Client: This site on acyl-CoA-binding protein mixes greasy leucines and tyrosines with charged lysines, so a binder must cover hydrocarbon without stranding polar groups. I have a nanobody, numbered sequentially along its chain.

The target is: MSLQEKFDQAAANVKNLKALPTYAQLLNLYAHFKQATVGDADPANRPGLLDLKGKAKFDAWHKLAGTSKEDAQKAYIEIVEGLIASIGLKE

The starting nanobody is: QVQLVESGGALVQPGGSLRLSCAASGFDLSDYVHRWYRQAPGKEREWVAGMSDLFDLTSYEDSVKGRFTISRDDARNTVYLQMNSLKPEDTAVYYCNVEGEEDYWGQGTQVTVSS

Computed backbone of the complex, before any changes:
């Protein structure tokens, strides 16, 4: 399978996990997903202090700035494989 | 101040339905991980259901799958647990939990399923 096909399969497997990952794990997946699909977060779009939900997501994504889309895809796949190993998939 | 308040617990006959509510104040529920747990007398607390808008996830413990549904109403900042086809073994105190940078728990609401 190509890297893109492996990435797409990993994204599908997240929805098939037996139980929910932690908030920290999901936030990390979100950041890598955005870096893989969009690239670097744009500092001009940083949410204000009153938007706490958007701030956490933006900050996690922004920490990955400079990571290539290809490397973010690889990291996303590895993170999902770790979650499958620890949580399991639905049957 | 962040608070979670459960409500909707009641005495109900087997086969009945209940809808539990978990109203949040002091923060927005979106993007966090929302879970329901329950604890029956003499047993350890067990996970029941969970959801998160991060990746549109829902998941259920096997014994409640197909009978219970977790959902959220953003306008009311409230998470629900719809419980159908209730059985005596569903008798427990039900707790809502919100996981973000910190964990928040409600005080619990009693569900009793008995003839």
């Amino acid at each position: 399978m190509s890297l893109q096909e492996k990435f797409d399969q990993a994204a599908a497997n997240v929805k098939n996990l037996k139980a929910l990952p932690t908030y920290a794990q999901l936030l990390n997946l979100y950041a890598h997903f955005k870096q893989a699909t969009v690239g670097d977060a744009d500092p001009a779009n940083r949410p204000g202090l009153l938007d706490l939900k958007g701030k956490a997501k933006f900050d996690a994504w922004h920490k990955l700035a400079g990571t290539s889309k290809e490397d973010a895809q690889k990291a996303y796949i590895e993170i999902v494989e770790g979650l499958i190993a620890s949580i399991g998939l639905k049957e | 101040q962040v608070q979670l308040v459960e409500s909707g617990g009641a005495l109900v006959q087997p086969g009945g339905s209940l809808r539990l509510s978990c109203a949040a104040s002091g923060f927005d529920l979106s993007d966090y991980v929302h879970r329901w747990y329950r604890q029956a007398p003499g047993k350890e607390r067990e996970w029941v259901a969970g959801m998160s808008d991060l990746f549109d996830l829902t998941s259920y413990e096997d014994s409640v799958k197909g009978r219970f549904t977790i959902s959220r109403d953003d306008a009311r900042n409230t998470v629900y647990l719809q419980m159908n086809s209730l059985k005596p073994e569903d008798t427990a105190v039900y707790y809502c939990n919100v996981e973000g940078e910190e964990d928040y728990w409600g005080q619990g609401t009693q569900v009793t399923v008995s003839s």

Consultant: Every structure and change in binding here is computed, not measured. Mutations always refer to the nanobody, and each variant is built on and compared with the current lead, initially your starting sequence.

Client: Could arginine 35 to aspartate with phenylalanine 55 to isoleucine weaken the interaction?

Consultant: Yes, the prediction is much weaker, with no reliable pose. Arg35 hydrogen-bonds to the target backbone at Leu20 and Pro21, which aspartate cannot mimic. Phe55 rests against the target's Val14, Leu29, Tyr30 and Phe33. Either change could be responsible.

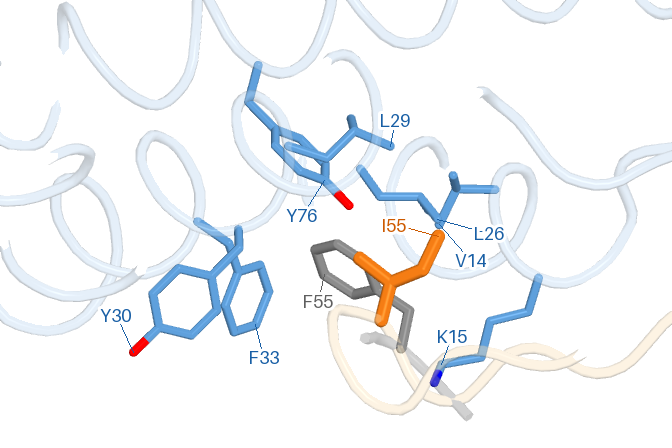
Phenylalanine 55 to isoleucine near target Val14, Leu29 and Tyr30, with the old side chain gray, the new orange and the target blue. In every panel, a dashed line is a polar contact in that particular model; the text follows the consensus of the predictions, so the two can differ.

Client: Is the binder improved by tyrosine 32 to tryptophan, glycine 50 to lysine, leucine 54 to alanine and glutamate 99 to aspartate?

Consultant: It appears not; predicted binding worsens sharply and the pose is uncertain. Alanine probably gives up Leu54's cover of the target's Tyr23, Leu26 and Tyr30, while lysine may crowd the target's Leu20.

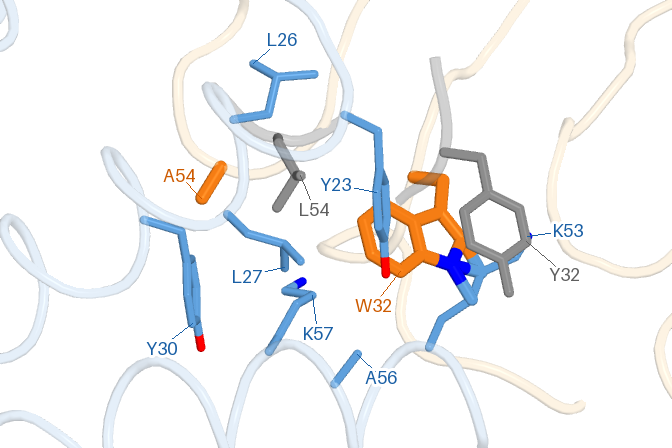
Leucine 54 to alanine and tyrosine 32 to tryptophan, with target Tyr23, Leu26 and Tyr30.

Client: If built, would valine 33 to serine with leucine 54 to tryptophan beat the current lead?

Consultant: Probably not; it should fall far short, and no convincing complex emerges. Serine offers little hydrocarbon where Val33 meets the target's Leu20 and Tyr23, and tryptophan may be too bulky.

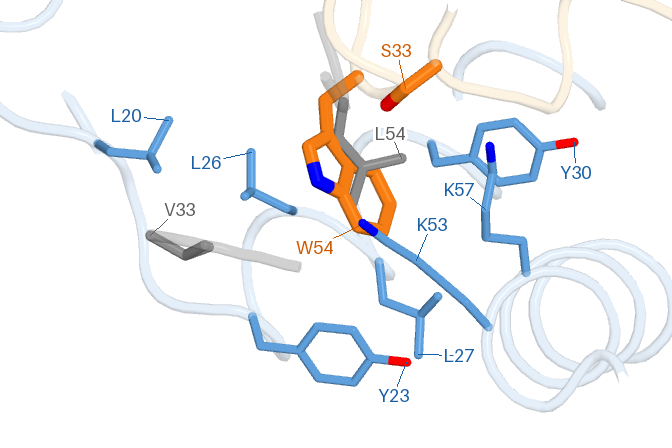
Leucine 54 to tryptophan and valine 33 to serine, with target Leu20, Tyr23 and Leu26.

Client: Does serine 59 to asparagine with glycine 100 to tryptophan weaken or strengthen the association?

Consultant: It weakens it greatly in the model. Position 59 trades a hydrogen bond to the target's Lys18 backbone for bonds to its Leu17 and Lys90. Trp100 reaches the target's Tyr23, but the binder's Glu101 loses that ring and its Leu57 leaves target Leu26. New contacts may be displacing useful ones.

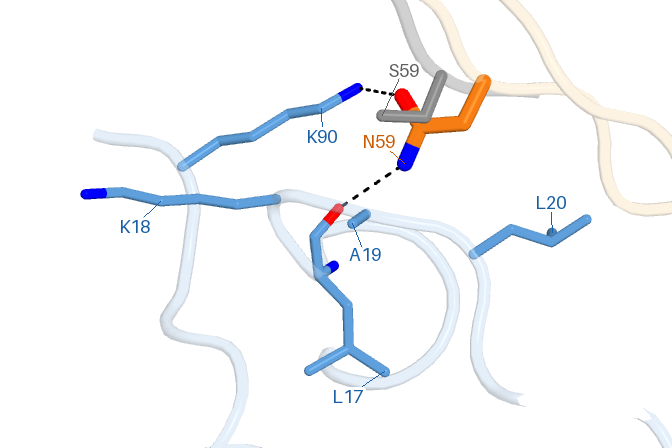
Serine 59 to asparagine, with target Leu17, Lys18 and Lys90.

Client: Could phenylalanine 55 to tyrosine, threonine 58 to valine, glutamate 99 to alanine and glycine 100 to aspartate hurt binding?

Consultant: Yes, likely by a lot; the model cannot place this variant. Tyrosine would bring a hydroxyl into greasy surroundings, and alanine lacks the carboxylate of Glu99, which hydrogen-bonds to the target's Tyr23 backbone.

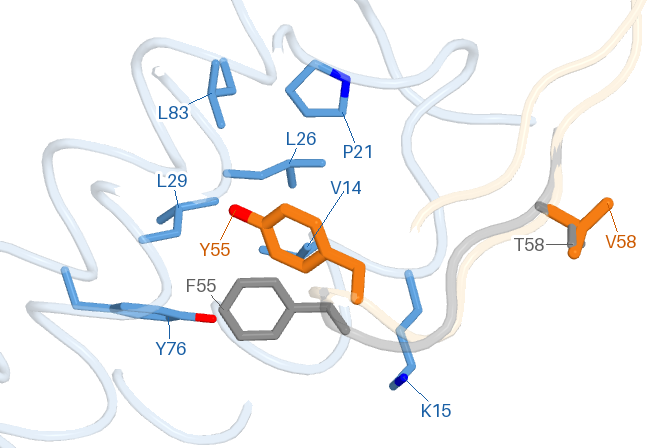
Phenylalanine 55 to tyrosine and threonine 58 to valine, laid onto the lead's pose near target Val14, Leu26 and Leu29.

Client: Is it improved by aspartate 31 to glutamate, tyrosine 32 to glycine, serine 59 to tyrosine and glycine 100 to aspartate?

Consultant: Apparently not; computed binding is far worse. Tyr59 spreads over the target's Lys15, Leu17, Ala19 and Leu20. However, Glu31 drops the salt bridge to target Lys57, Gly32 hardly reaches target Tyr23, and the binder's Leu54 and Phe55 lose contacts. Those losses presumably dominate.

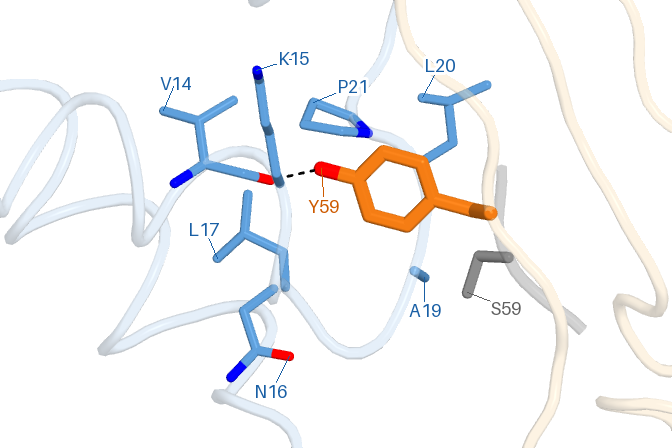
Serine 59 to tyrosine, with target Lys15, Leu17, Ala19 and Leu20.

Client: Would a variant with tyrosine 32 to proline, arginine 35 to asparagine, aspartate 56 to glutamine and glutamate 99 to aspartate beat the current lead?

Consultant: Probably not; they are predicted to be about even, so the lead stays. The pose shifts, losing Arg35's hydrogen bonds and the salt bridges to target Lys53 and Lys57. Asp99 keeps the bond to the target's Tyr23 backbone, and the binder's Trp47 gains target Lys18 and Leu20, perhaps compensating.

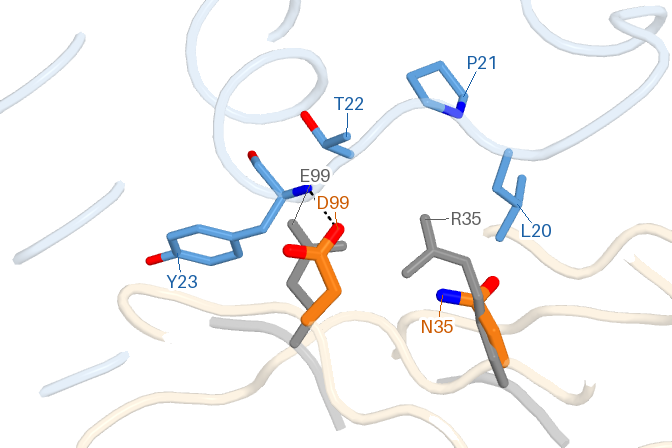
Glutamate 99 to aspartate and arginine 35 to asparagine, with target Leu20, Pro21, Thr22 and Tyr23.

Client: Do serine 30 to glycine, aspartate 31 to alanine, serine 59 to aspartate and glutamate 99 to lysine weaken or strengthen the association?

Consultant: They should weaken it severely, leaving no dependable pose. The first two remove polar partners for the target's Lys53 and Lys57, and lysine cannot accept a backbone hydrogen bond as Glu99 does.

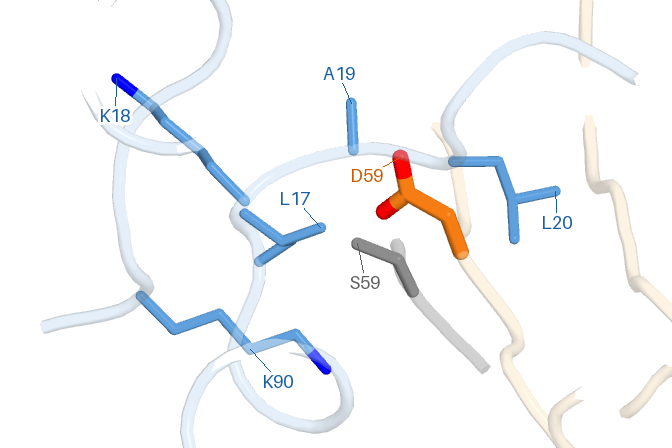
Serine 59 to aspartate, with target Lys18, Ala19 and Lys90.

Client: Could serine 30 to lysine, valine 33 to threonine, glycine 100 to serine and glutamate 101 to tyrosine weaken the interaction?

Consultant: Yes, a steep drop is predicted, with the docking unresolved. Lys30 might repel the target's Lys53, and threonine puts a hydroxyl where Val33 offers hydrocarbon to target Leu20 and Tyr23.

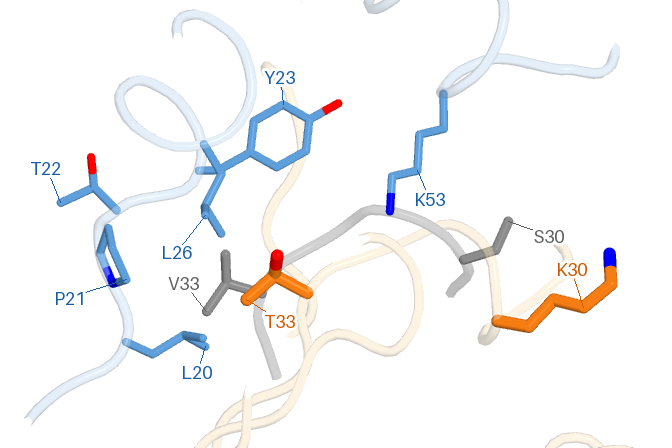
Valine 33 to threonine and serine 30 to lysine, with target Leu20, Tyr23 and Lys53.

Client: Is the binder improved by leucine 54 to asparagine, threonine 58 to glutamine, glutamate 99 to tyrosine and glycine 100 to phenylalanine?

Consultant: It appears not; modelled binding is far poorer, without a credible pose. Asparagine is about leucine's size but polar, plausibly a poor match for the target's Leu26. Two added rings may also crowd its Tyr23.

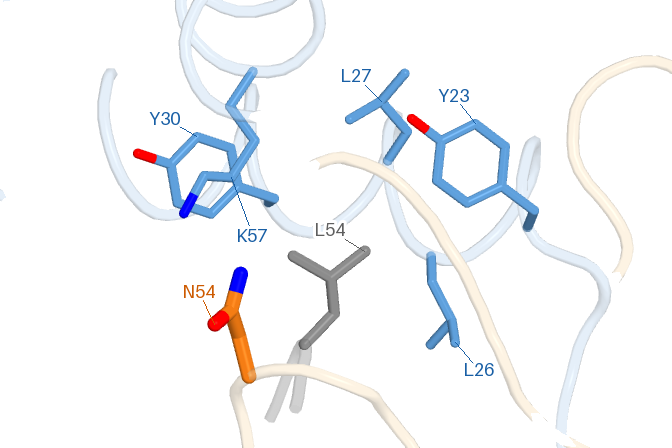
Leucine 54 to asparagine, laid onto the lead's pose near target Tyr23, Leu26 and Tyr30.

Client: If built, would valine 33 to isoleucine, leucine 57 to phenylalanine, serine 59 to aspartate and glutamate 101 to tyrosine overtake the lead?

Consultant: Probably not; it should trail badly, and its placement is unclear. Isoleucine may overfill the space by the target's Leu20, and aspartate cannot donate Ser59's hydrogen bond to the target's Lys18 backbone. No single mutation can be blamed.

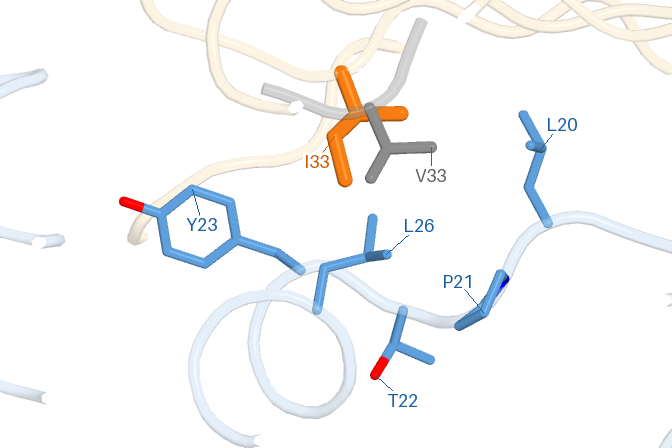
Valine 33 to isoleucine, with target Leu20, Tyr23 and Leu26.

Client: Does phenylalanine 55 to leucine with glutamate 99 to aspartate weaken or strengthen the association?

Consultant: It is predicted to strengthen it, making this the current lead. Leu55 gives up the target's Val14 and Phe33, keeps its Leu29 and Tyr30, and adds Leu26. The binder's Leu54 gains target Leu27, while Asp99 preserves glutamate's contacts. Leucine may nest better here, though the mutations share the credit.

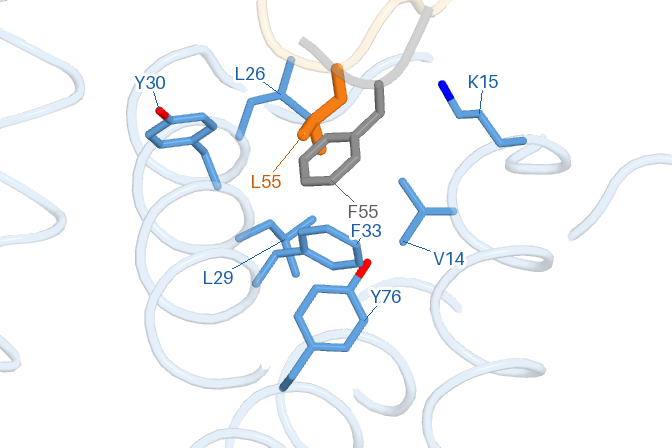
Phenylalanine 55 to leucine, with target Val14, Leu26, Leu29, Tyr30 and Phe33.

Client: Could aspartate 28 to lysine, histidine 34 to asparagine, serine 52 to asparagine and threonine 58 to isoleucine weaken the interaction?

Consultant: Unlikely; they should strengthen it, and this variant becomes the lead. Asn52 settles against the target's Leu26, which serine only grazed. The binder's Asp53 forms a salt bridge with target Lys53, while its Asp31 loses one with target Lys57. The other mutated residues make no lasting target contact, so contacts explain the gain only partly.

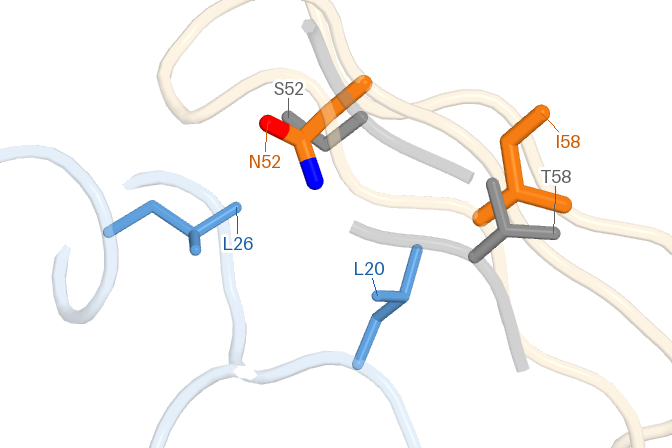
Serine 52 to asparagine and threonine 58 to isoleucine, with target Leu20 and Leu26.

Client: Is that binder improved by tyrosine 32 to leucine, arginine 35 to leucine, aspartate 99 to leucine and glycine 100 to phenylalanine?

Consultant: It appears not; predicted binding falls heavily, and no pose is trustworthy. Leucine side chains cannot replace the hydrogen bonds from Arg35 and Asp99, probably leaving the target's backbone from Leu20 to Tyr23 short of partners.

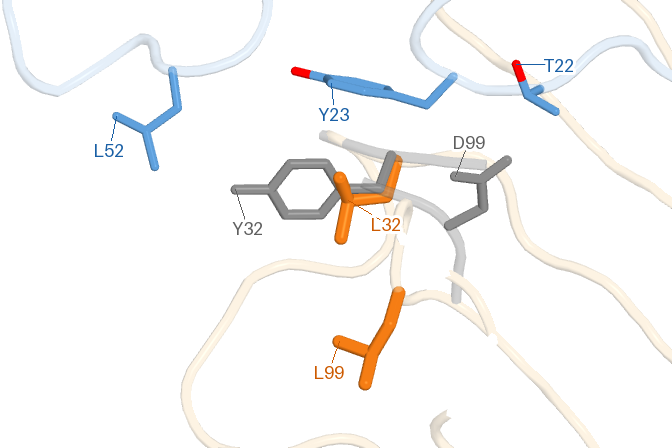
Aspartate 99 to leucine and tyrosine 32 to leucine, laid onto the lead's pose near target Thr22 and Tyr23.

Client: Would leucine 55 to alanine with glycine 100 to serine beat the current lead?

Consultant: Probably not; it is expected to fall far behind, with no settled pose. Gly100 only brushes the target's Tyr23, so the likelier cause is alanine leaving a gap against its Leu26, Leu29 and Tyr30.

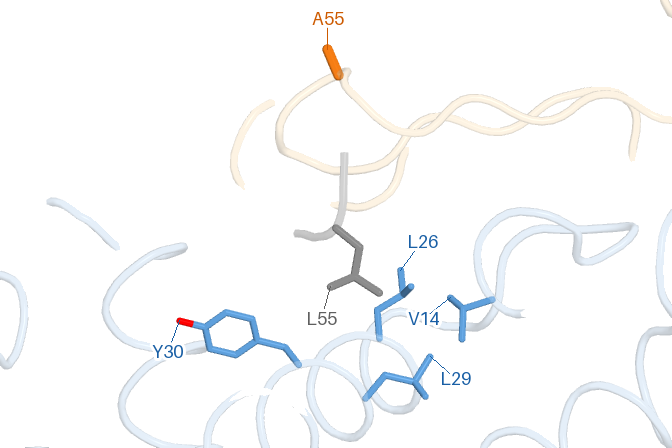
Leucine 55 to alanine, laid onto the lead's pose near target Leu26, Leu29 and Tyr30.

Client: Do leucine 54 to isoleucine, leucine 57 to phenylalanine, glycine 100 to alanine and glutamate 101 to aspartate weaken or strengthen the association?

Consultant: They strengthen it in the prediction, giving a new lead. Phe57 adds the target's Val14 and Leu26 to the Lys15 and Leu20 that leucine touched. Ile54 picks up target Leu27, and Asp101 leans on target Tyr23. Fuller hydrophobic packing plausibly helps. Phe57 also appeared in a much weaker variant, so its companions seem to matter.

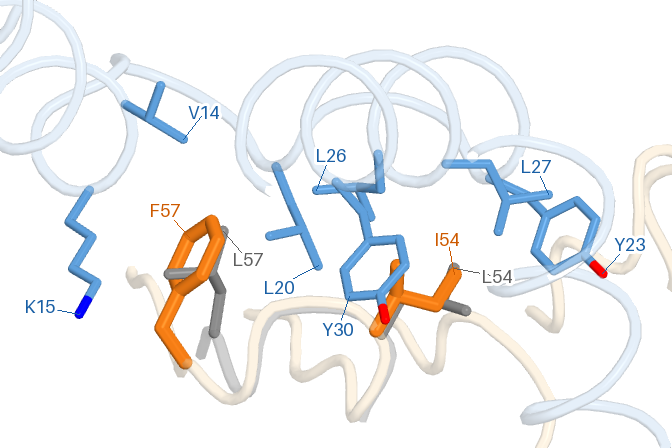
Leucine 54 to isoleucine and leucine 57 to phenylalanine, with target Val14, Leu20, Leu26 and Leu27.

Client: Could aspartate 31 to phenylalanine with glycine 50 to leucine weaken the interaction?

Consultant: Yes, likely drastically; the model finds no firm pose. Phenylalanine removes an acid beside the target's Lys53, and leucine may not fit where Gly50 skims its Leu20.

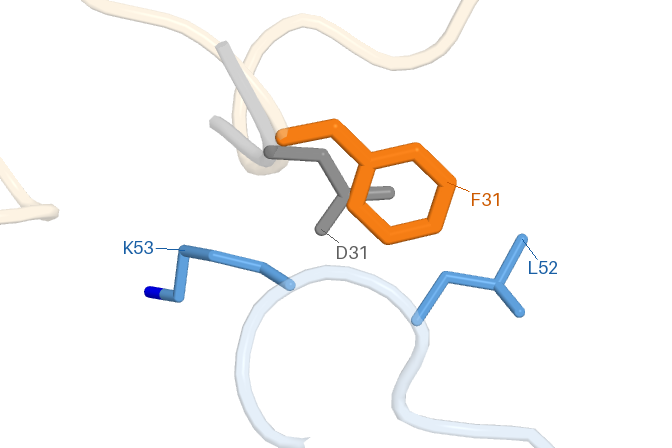
Aspartate 31 to phenylalanine, with target Leu52 and Lys53.

Client: Which design is best overall?

Consultant: The current lead, carrying Lys28, Asn34, Asn52, Ile54, Leu55, Phe57, Ile58, Asp99, Ala100 and Asp101. It is predicted to bind far better than the start, with a confidently modelled interface.

Its sequence is: QVQLVESGGALVQPGGSLRLSCAASGFKLSDYVNRWYRQAPGKEREWVAGMNDILDFISYEDSVKGRFTISRDDARNTVYLQMNSLKPEDTAVYYCNVDADEDYWGQGTQVTVSS

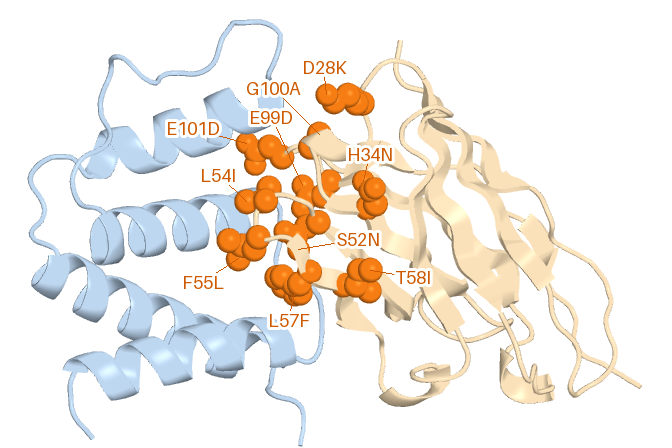
The final complex, with the target pale blue, the binder pale orange and side chains differing from the start as orange spheres.

Client: So what does this target want?

Consultant: The predictions favor a fitted hydrophobic core over the target's Leu20, Tyr23, Leu26, Leu29 and Tyr30: valine at binder position 33, medium aliphatic side chains at 54 and 55, and phenylalanine at 57, flanked by Tyr32 and Trp47. Around it they favor a binder acid at 99 for the target's Tyr23 backbone, Arg35 for its Pro21 backbone, and Asp53 for its Lys53.

They lean against small or polar residues in that core, bulk at binder positions 50 and 100, and greasy replacements for the polar anchors. Since every variant combines mutations, these preferences remain inferences.